# Swaps in a minibinder against an Endozoicomonas DUF5329 domain-containing protein

Target, a DUF5329 domain-containing protein from Endozoicomonas: MKIFSLTFLLLINISVLNNAYAETPSSEIDHLIAYVARSNCDFIRNGSSHPSSEAVEHMQNKYKYFRKKIKTAEQFIEMSASKSTLSGKPYWIKCPDRKEVPSQAWLLEELSRYRQNK

Starting binder: GDAEDRAEGRRIVTANDKAELLYIEFREIASDHAGDPKKAKRKMRRAVRRFARKHPGEALVGELLLALFMRSVYGDEAADREIARVLERIRQ

Co-folded model of the target and the binder:
Amino acid sequence: MKIFSLTFLLLINISVLNNAYAETPSSEIDHLIAYVARSNCDFIRNGSSHPSSEAVEHMQNKYKYFRKKIKTAEQFIEMSASKSTLSGKPYWIKCPDRKEVPSQAWLLEELSRYRQNK
Amino acid sequence: GDAEDRAEGRRIVTANDKAELLYIEFREIASDHAGDPKKAKRKMRRAVRRFARKHPGEALVGELLLALFMRSVYGDEAADREIARVLERIRQ
């Protein structure tokens, strides 16, 4: 138990680095897009409700425009999926039998789950 | 007056979900052609025509967004007349 040496920490770090290196921001972003696509949730922009297929299209169109600036999954969420670039109003997600939540929070939670389960 | 028209125009365009992507396109065009505003404006007018073909029931929103963008980004004071004219057509 007290033998967690520097060598053990280095081995854990090497494994974590290999996973982090193999888990590129684009793979995390692809996961988030797929997560939205598979949801049964309504996606609310400026008070208008949209099905998941339209939400994916909208996110992908914004991602295309911001691609050069987006280096992380967190930046993807912030710039493509969190709020209107024009109005500044947050996007919302309404899943069956659940309260409305901000799109940003919903996606950050899934990103955290994805990272923990790798 | 002109300030009220600009404020009403902003409310209309921000309530329209499809206008956001056109706005982002205008920003990219303006950035890509910062040294050539005439070319940028020509590309934006083409983008408005594409928007109108894709969303014919919302064509006036695309025109309104362009006028607001010309006023705010390029300081085009003549755009205030265009904003007022498009708002009048929207109200009809």

Every structure and binding outcome described here comes from computational prediction, not measurement.

## p.Asp17Thr

In this binder, p.Asp17Thr is predicted to reduce binding sharply. Asp17, in the binder's second helix, forms a salt bridge with target Arg45 and a hydrogen bond with target His50. Threonine has no charge to offer the arginine, which may be why the variant finds no reliable pose. The starting binder remains the working design.

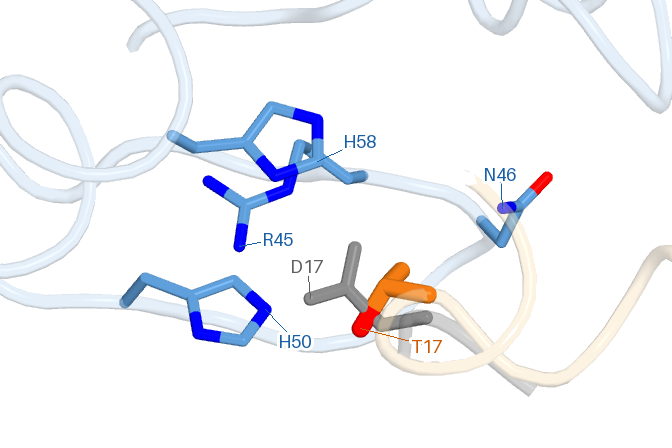
p.Asp17Thr overlaid on the earlier pose near target Arg45 and His50, with the old side chain gray, the new one orange and target residues blue. Each close-up shows one of several predicted models, with close polar atoms joined by dashes; some don't hold up in repeat predictions, and the text doesn't count them.

## p.Asp17Glu

What p.Asp17Glu produces is much weaker predicted binding. Glutamate keeps the negative charge but carries it one carbon farther out, and no dependable pose emerges. Charge alone seems insufficient: target Arg45 and His50 probably need the carboxylate at aspartate's reach.

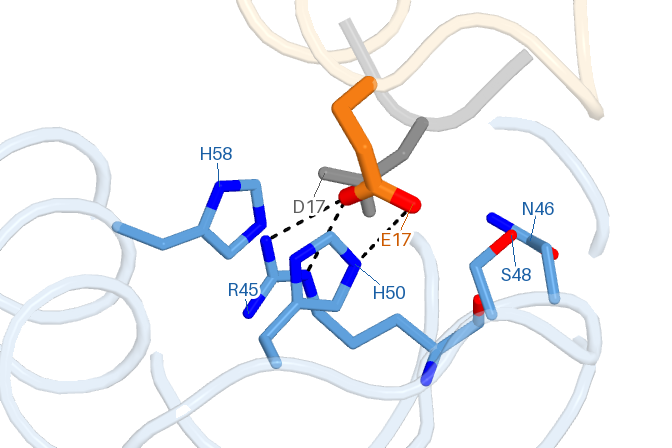
p.Asp17Glu beside target Arg45, Asn46, Ser48, His50 and His58.

## p.Glu20Met

What p.Glu20Met does to predicted binding is weaken it greatly. Binder Glu20, also in the second helix, hydrogen-bonds to target His58, Thr85 and Tyr91 and to the Thr85 backbone, and forms a salt bridge with target Lys62. Methionine is similar in length but cannot sustain that polar network, a likely reason the model cannot place this variant with confidence.

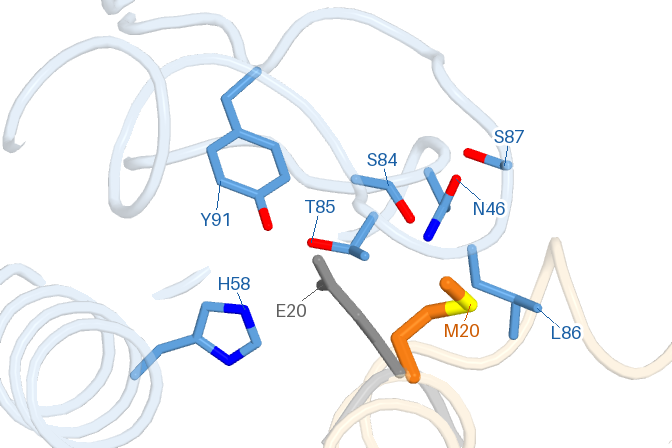
p.Glu20Met overlaid on the earlier pose near target His58, Ser84, Thr85 and Tyr91.

## p.Thr14Gln and p.Asp17Thr

Applied to this binder, p.Thr14Gln with p.Asp17Thr yields a far looser predicted binder. In the first helix, Gln14 does what Thr14 did, resting on target Leu86 and Ser87 while its backbone hydrogen-bonds to target Asn46. Binder Thr17 lies against target Arg45, but the salt bridge and the bond to His50 are gone. Since p.Asp17Thr is damaging alone, it is the likelier cause.

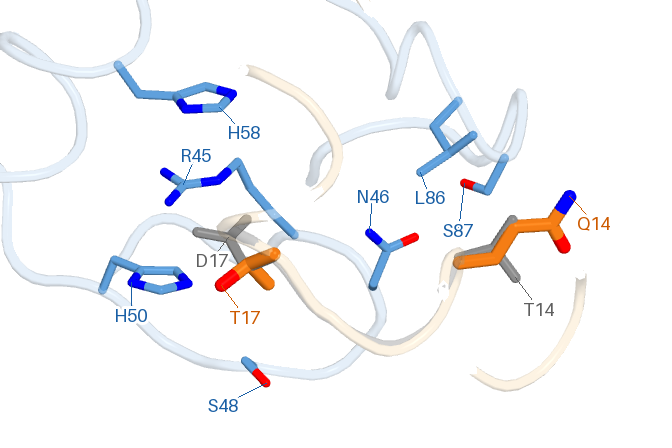
p.Thr14Gln and p.Asp17Thr with target Arg45, Asn46, His50, Leu86 and Ser87.

## p.Ile24Val

After p.Ile24Val, the binder is predicted to bind more tightly. Ile24, in the second helix, sits against target Lys62, Tyr65, Phe66 and Thr85. Valine, one carbon smaller, gives up Lys62 and keeps the others.

Nearby, binder Glu20 gains a hydrogen bond to target Ser84, trades its bond to His58 for packing, and stops packing against Lys62 and Leu86, though its salt bridge stays. Binder Arg10 gains a hydrogen bond to the target Leu86 backbone. The smaller side chain may let the binder settle a little differently. This variant becomes the working design.

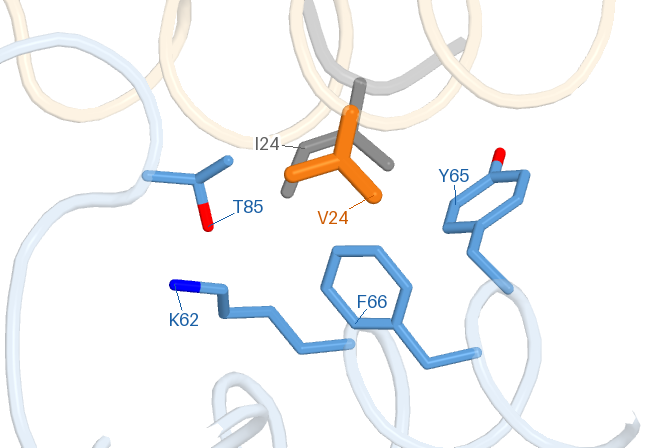
p.Ile24Val among target Lys62, Tyr65, Phe66 and Thr85.

## p.Thr14Gln and p.Glu20Asp

With p.Thr14Gln and p.Glu20Asp, the predicted affinity for the target falls steeply. The binder adopts a different pose, in which Gln14 has no stable partner and Asp20 hydrogen-bonds to target His31. Their former contacts with the target loop from Ser84 to Ser87 disappear. This variant cannot show which swap causes the move, and neither is kept.

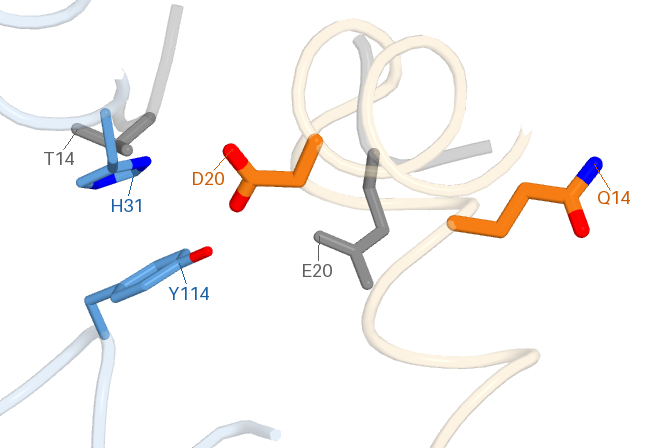
p.Glu20Asp and p.Thr14Gln, with the old binder overlaid on the new pose and target His31 and Tyr114 drawn.

## p.Glu20Asp

In this binder, p.Glu20Asp alone greatly reduces predicted binding. Asp20 retains the salt bridge to target Lys62 and hydrogen bonds to Ser84 and the backbone of Thr85 and Leu86, and adds one to Tyr91. However, it loses the packing against target His58 and the bond to the Thr85 side chain, while binder Arg10 lets go of target Leu86. The shorter acid may reach its partners only at the expense of the surrounding fit.

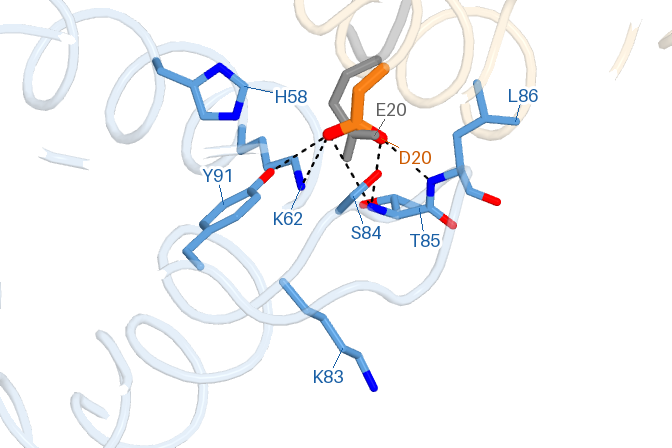
p.Glu20Asp with target His58, Lys62, Ser84, Thr85, Leu86 and Tyr91.

## p.Ala19Leu and p.Ser31Glu

What p.Ala19Leu and p.Ser31Glu produce together is far weaker modelled binding. Both lie in the binder's second helix, where Ala19 has no lasting target contact and Ser31 only grazes target Lys69. An acid near that lysine might look attractive, yet the variant has no trustworthy pose. The contacts do not explain the loss.

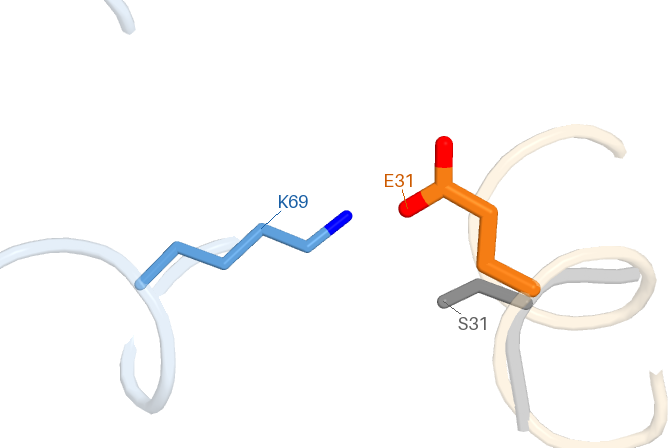
p.Ser31Glu overlaid on the earlier pose beside target Lys69.

## p.Ala19Leu and p.Glu28Tyr

What p.Ala19Leu with p.Glu28Tyr does to predicted binding is strengthen it. Binder Leu19 just brushes target Leu86. Farther along the helix, Glu28 lay against target Tyr65 and Phe66 and formed a salt bridge with Lys69; Tyr28 keeps only the Tyr65 contact. Binder Asp17 gains packing against target Arg45 and a hydrogen bond to His50, while binder Arg27 comes near the like-charged target Lys69.

Aromatic packing and a better-seated Asp17 may outweigh the lost salt bridge, but neither swap can be credited alone. Leu19 is evidently tolerable here, which casts suspicion on Glu31 in the previous variant. Both swaps join Val24 in the working design.

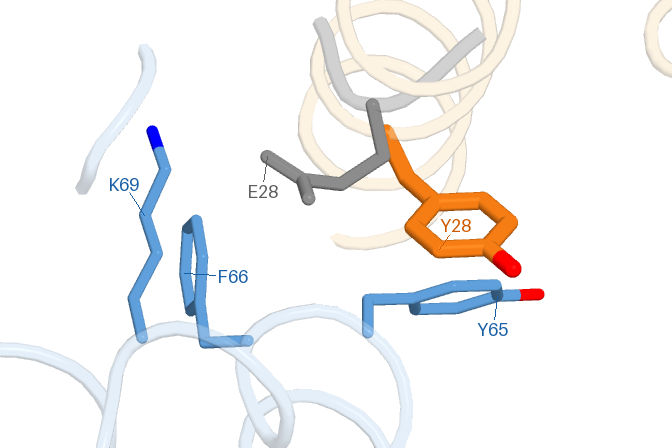
p.Glu28Tyr beside target Tyr65, Phe66 and Lys69.

## p.Asp17Asn and p.Val24Ala

Applied to the working design, p.Asp17Asn with p.Val24Ala yields a much looser binder in the prediction. Neutral Asn17 hydrogen-bonds to target Ser48 in place of Arg45, Asn46 and His50, its predecessor's partners. Ala24 still touches target Tyr65 and Phe66 but no longer reaches Thr85. Binder Glu20 shifts its packing from target Thr85 to Lys62, and binder Leu65 leaves target Leu86. The missing charge, an underfilled hydrophobic patch or both could be responsible.

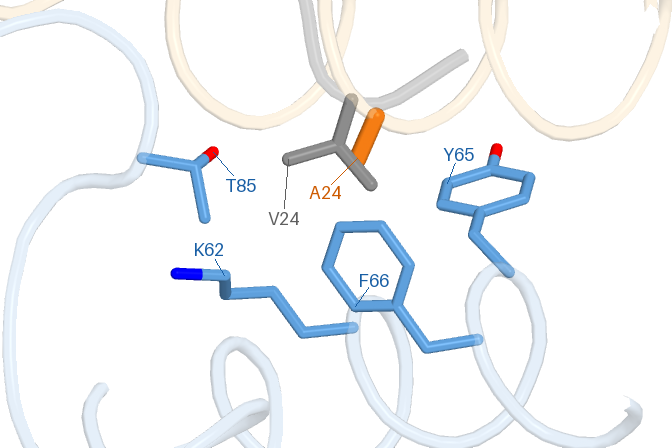
p.Val24Ala among target Lys62, Tyr65, Phe66 and Thr85.

## p.Glu20Arg

After p.Glu20Arg, the binder is expected to bind far more loosely, and its placement becomes uncertain. Glu20 pairs with target Lys62 and accepts hydrogen bonds from the backbone of Thr85 and Leu86. Arginine is larger, positive and a hydrogen-bond donor, so it probably repels the lysine and leaves the loop unsatisfied.

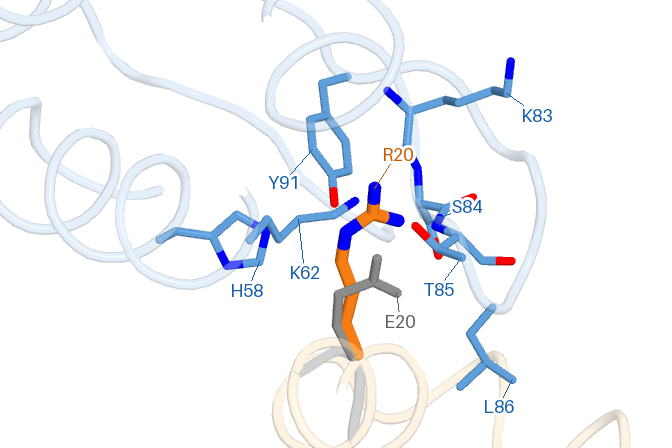
p.Glu20Arg overlaid on the earlier pose near target Lys62, Ser84, Thr85 and Leu86.

## p.Glu25Asp

With p.Glu25Asp, the computed affinity falls. Both acids, in the binder's second helix, lie against target Tyr65, so the contacts alone do not account for the change. Aspartate offers the ring less aliphatic surface and favors helices less than glutamate does, and either could matter. Glu25 stays.

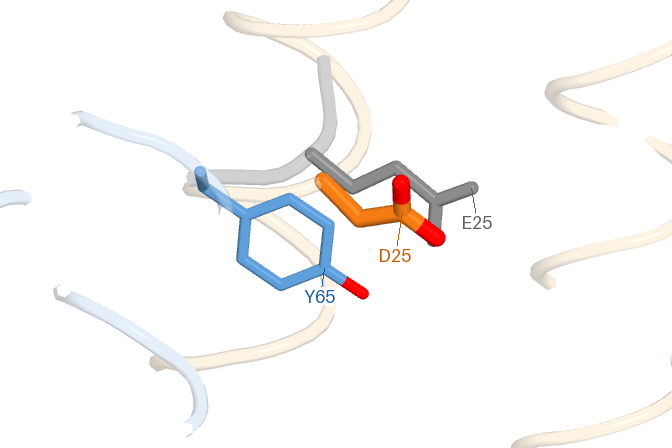
p.Glu25Asp next to target Tyr65.

## p.Leu65Arg

In this binder, p.Leu65Arg is predicted to reduce binding severely. Leu65, in the binder's fourth helix, makes a hydrophobic contact with target Leu86. With arginine there, no convincing pose is found. A charged group plausibly suits that nonpolar neighbor poorly, and it might also disturb the binder's own packing.

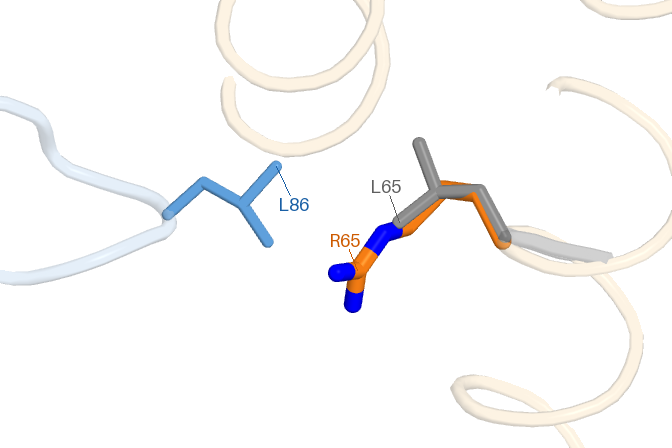
p.Leu65Arg overlaid on the earlier pose beside target Leu86.

## p.Glu20Leu

What p.Glu20Leu produces is much weaker predicted binding, with no well-defined pose. Leucine's side chain can neither pair with target Lys62 nor hydrogen-bond to Ser84, Thr85 and the loop backbone as Glu20 does. As with methionine, hydrophobic bulk appears to be no substitute for a carboxylate here.

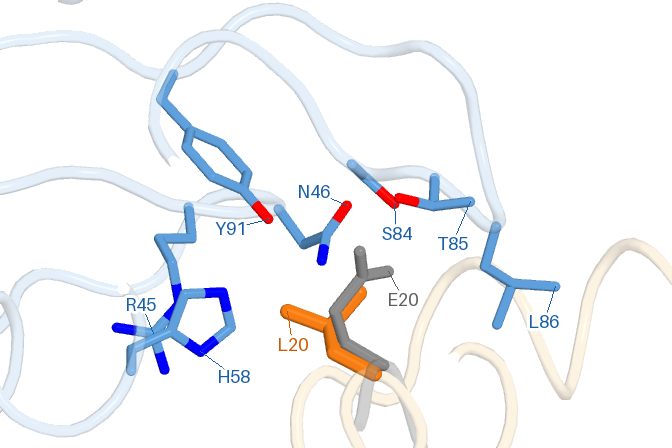
p.Glu20Leu overlaid on the earlier pose near target His58, Ser84, Thr85, Leu86 and Tyr91.

## p.Glu20Asp and p.Tyr28Phe

What p.Glu20Asp with p.Tyr28Phe does to modelled binding is weaken it greatly. Binder Phe28 touches target Phe66 as well as Tyr65, and binder Arg27 is no longer close to target Lys69, both seemingly helpful changes. Asp20 keeps the salt bridge and backbone bonds and reaches target Tyr91, but loses His58 and the side-chain bonds to Ser84 and Thr85. Given its earlier showing alone, Asp20 is the likely liability, and the worth of Phe28 remains unknown.

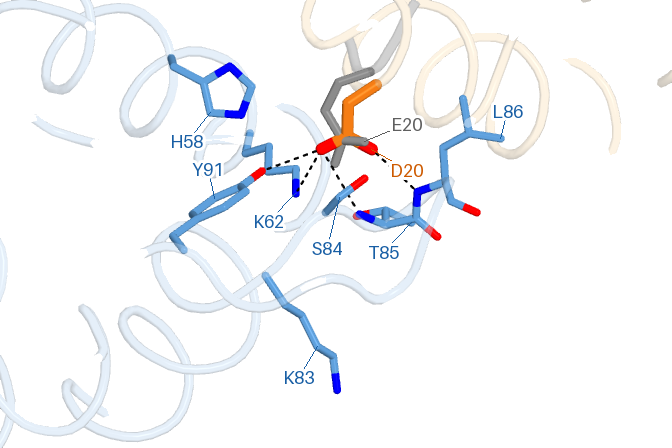
p.Glu20Asp with target His58, Lys62, Ser84, Thr85 and Tyr91.

## p.Thr14Asn and p.Glu20Met

Applied to the working design, p.Thr14Asn with p.Glu20Met yields a far looser predicted binder that cannot be placed reliably. The swaps replace a threonine resting on target Leu86 and Ser87 and the glutamate bonded to the same loop. Methionine alone was enough to unsettle the starting binder, so little can be learned about Asn14.

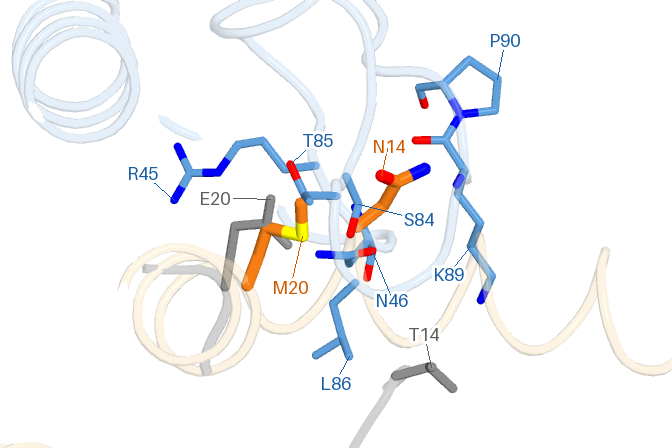
p.Glu20Met and p.Thr14Asn overlaid on the earlier pose near target Asn46, Ser84, Thr85 and Leu86.

## p.Glu20Asp and p.Val24Ile

After p.Glu20Asp and p.Val24Ile, the binder is predicted to bind more loosely. Restored Ile24 reaches target Lys62 again, while Asp20 once more gains target Tyr91 and loses His58 and the Thr85 side-chain bond. Binder Asp17 gives up its salt bridge to target Arg45 and picks up Ser48, and the backbone of binder Asn16 bonds to target Asn46.

The decline is milder than in the other Asp20 variants. Perhaps the larger isoleucine partly offsets the shorter acid, though the contacts do not establish this. The working design is unchanged.

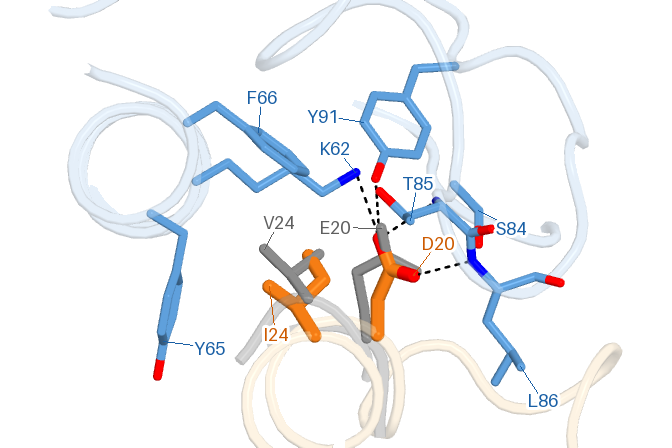
p.Glu20Asp and p.Val24Ile among target Lys62, Tyr65, Phe66, Ser84, Thr85 and Tyr91.

## The resulting design

The best design carries p.Ala19Leu, p.Ile24Val and p.Glu28Tyr. It is predicted to bind far better than the starting binder, with a confidently modelled interface.

Its sequence: GDAEDRAEGRRIVTANDKLELLYVEFRYIASDHAGDPKKAKRKMRRAVRRFARKHPGEALVGELLLALFMRSVYGDEAADREIARVLERIRQ

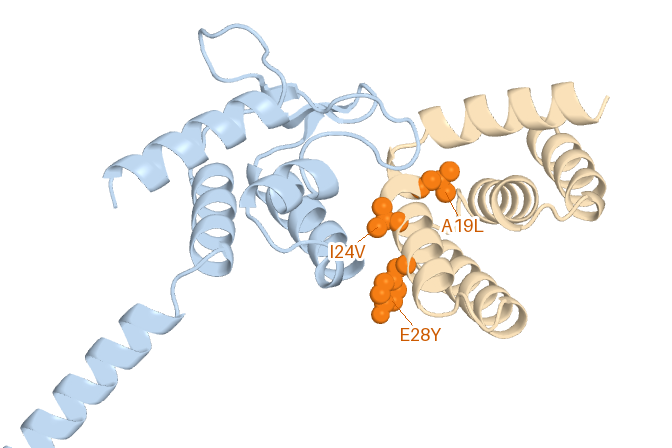
The final complex, with the target pale blue, the binder pale orange and the side chains that differ from the start as orange spheres.

## What this target wants from a binder

The predictions favor a helix presenting two acids of particular lengths. Binder position 17 suits aspartate, facing target Arg45, Asn46 and His50. Position 20 suits glutamate, which pairs with target Lys62 and hydrogen-bonds to the loop from Ser84 to Leu86. Every variant altering either fares worse, even when the charge is preserved.

Around those acids, the models favor close packing. Binder Val24 fits against target Tyr65, Phe66 and Thr85, and outperforms isoleucine when Glu20 is present. Target Tyr65 also meets binder Glu25 and Tyr28, the latter favored in combination with Leu19. Binder Thr14, Tyr23 and Leu65 gather around target Leu86. Binder Leu21 rests on target His58, Asn61 and Lys62, and binder Asp32 pairs with target Lys68, though neither was varied.

The predictions argue against neutral or longer side chains at binder position 17, hydrophobic, positive or shorter ones at 20, aspartate at 25 and arginine at 65. Alanine at 24, glutamate at 31 and glutamine or asparagine at 14 appear only in unfavorable pairs, so their individual effects remain uncertain.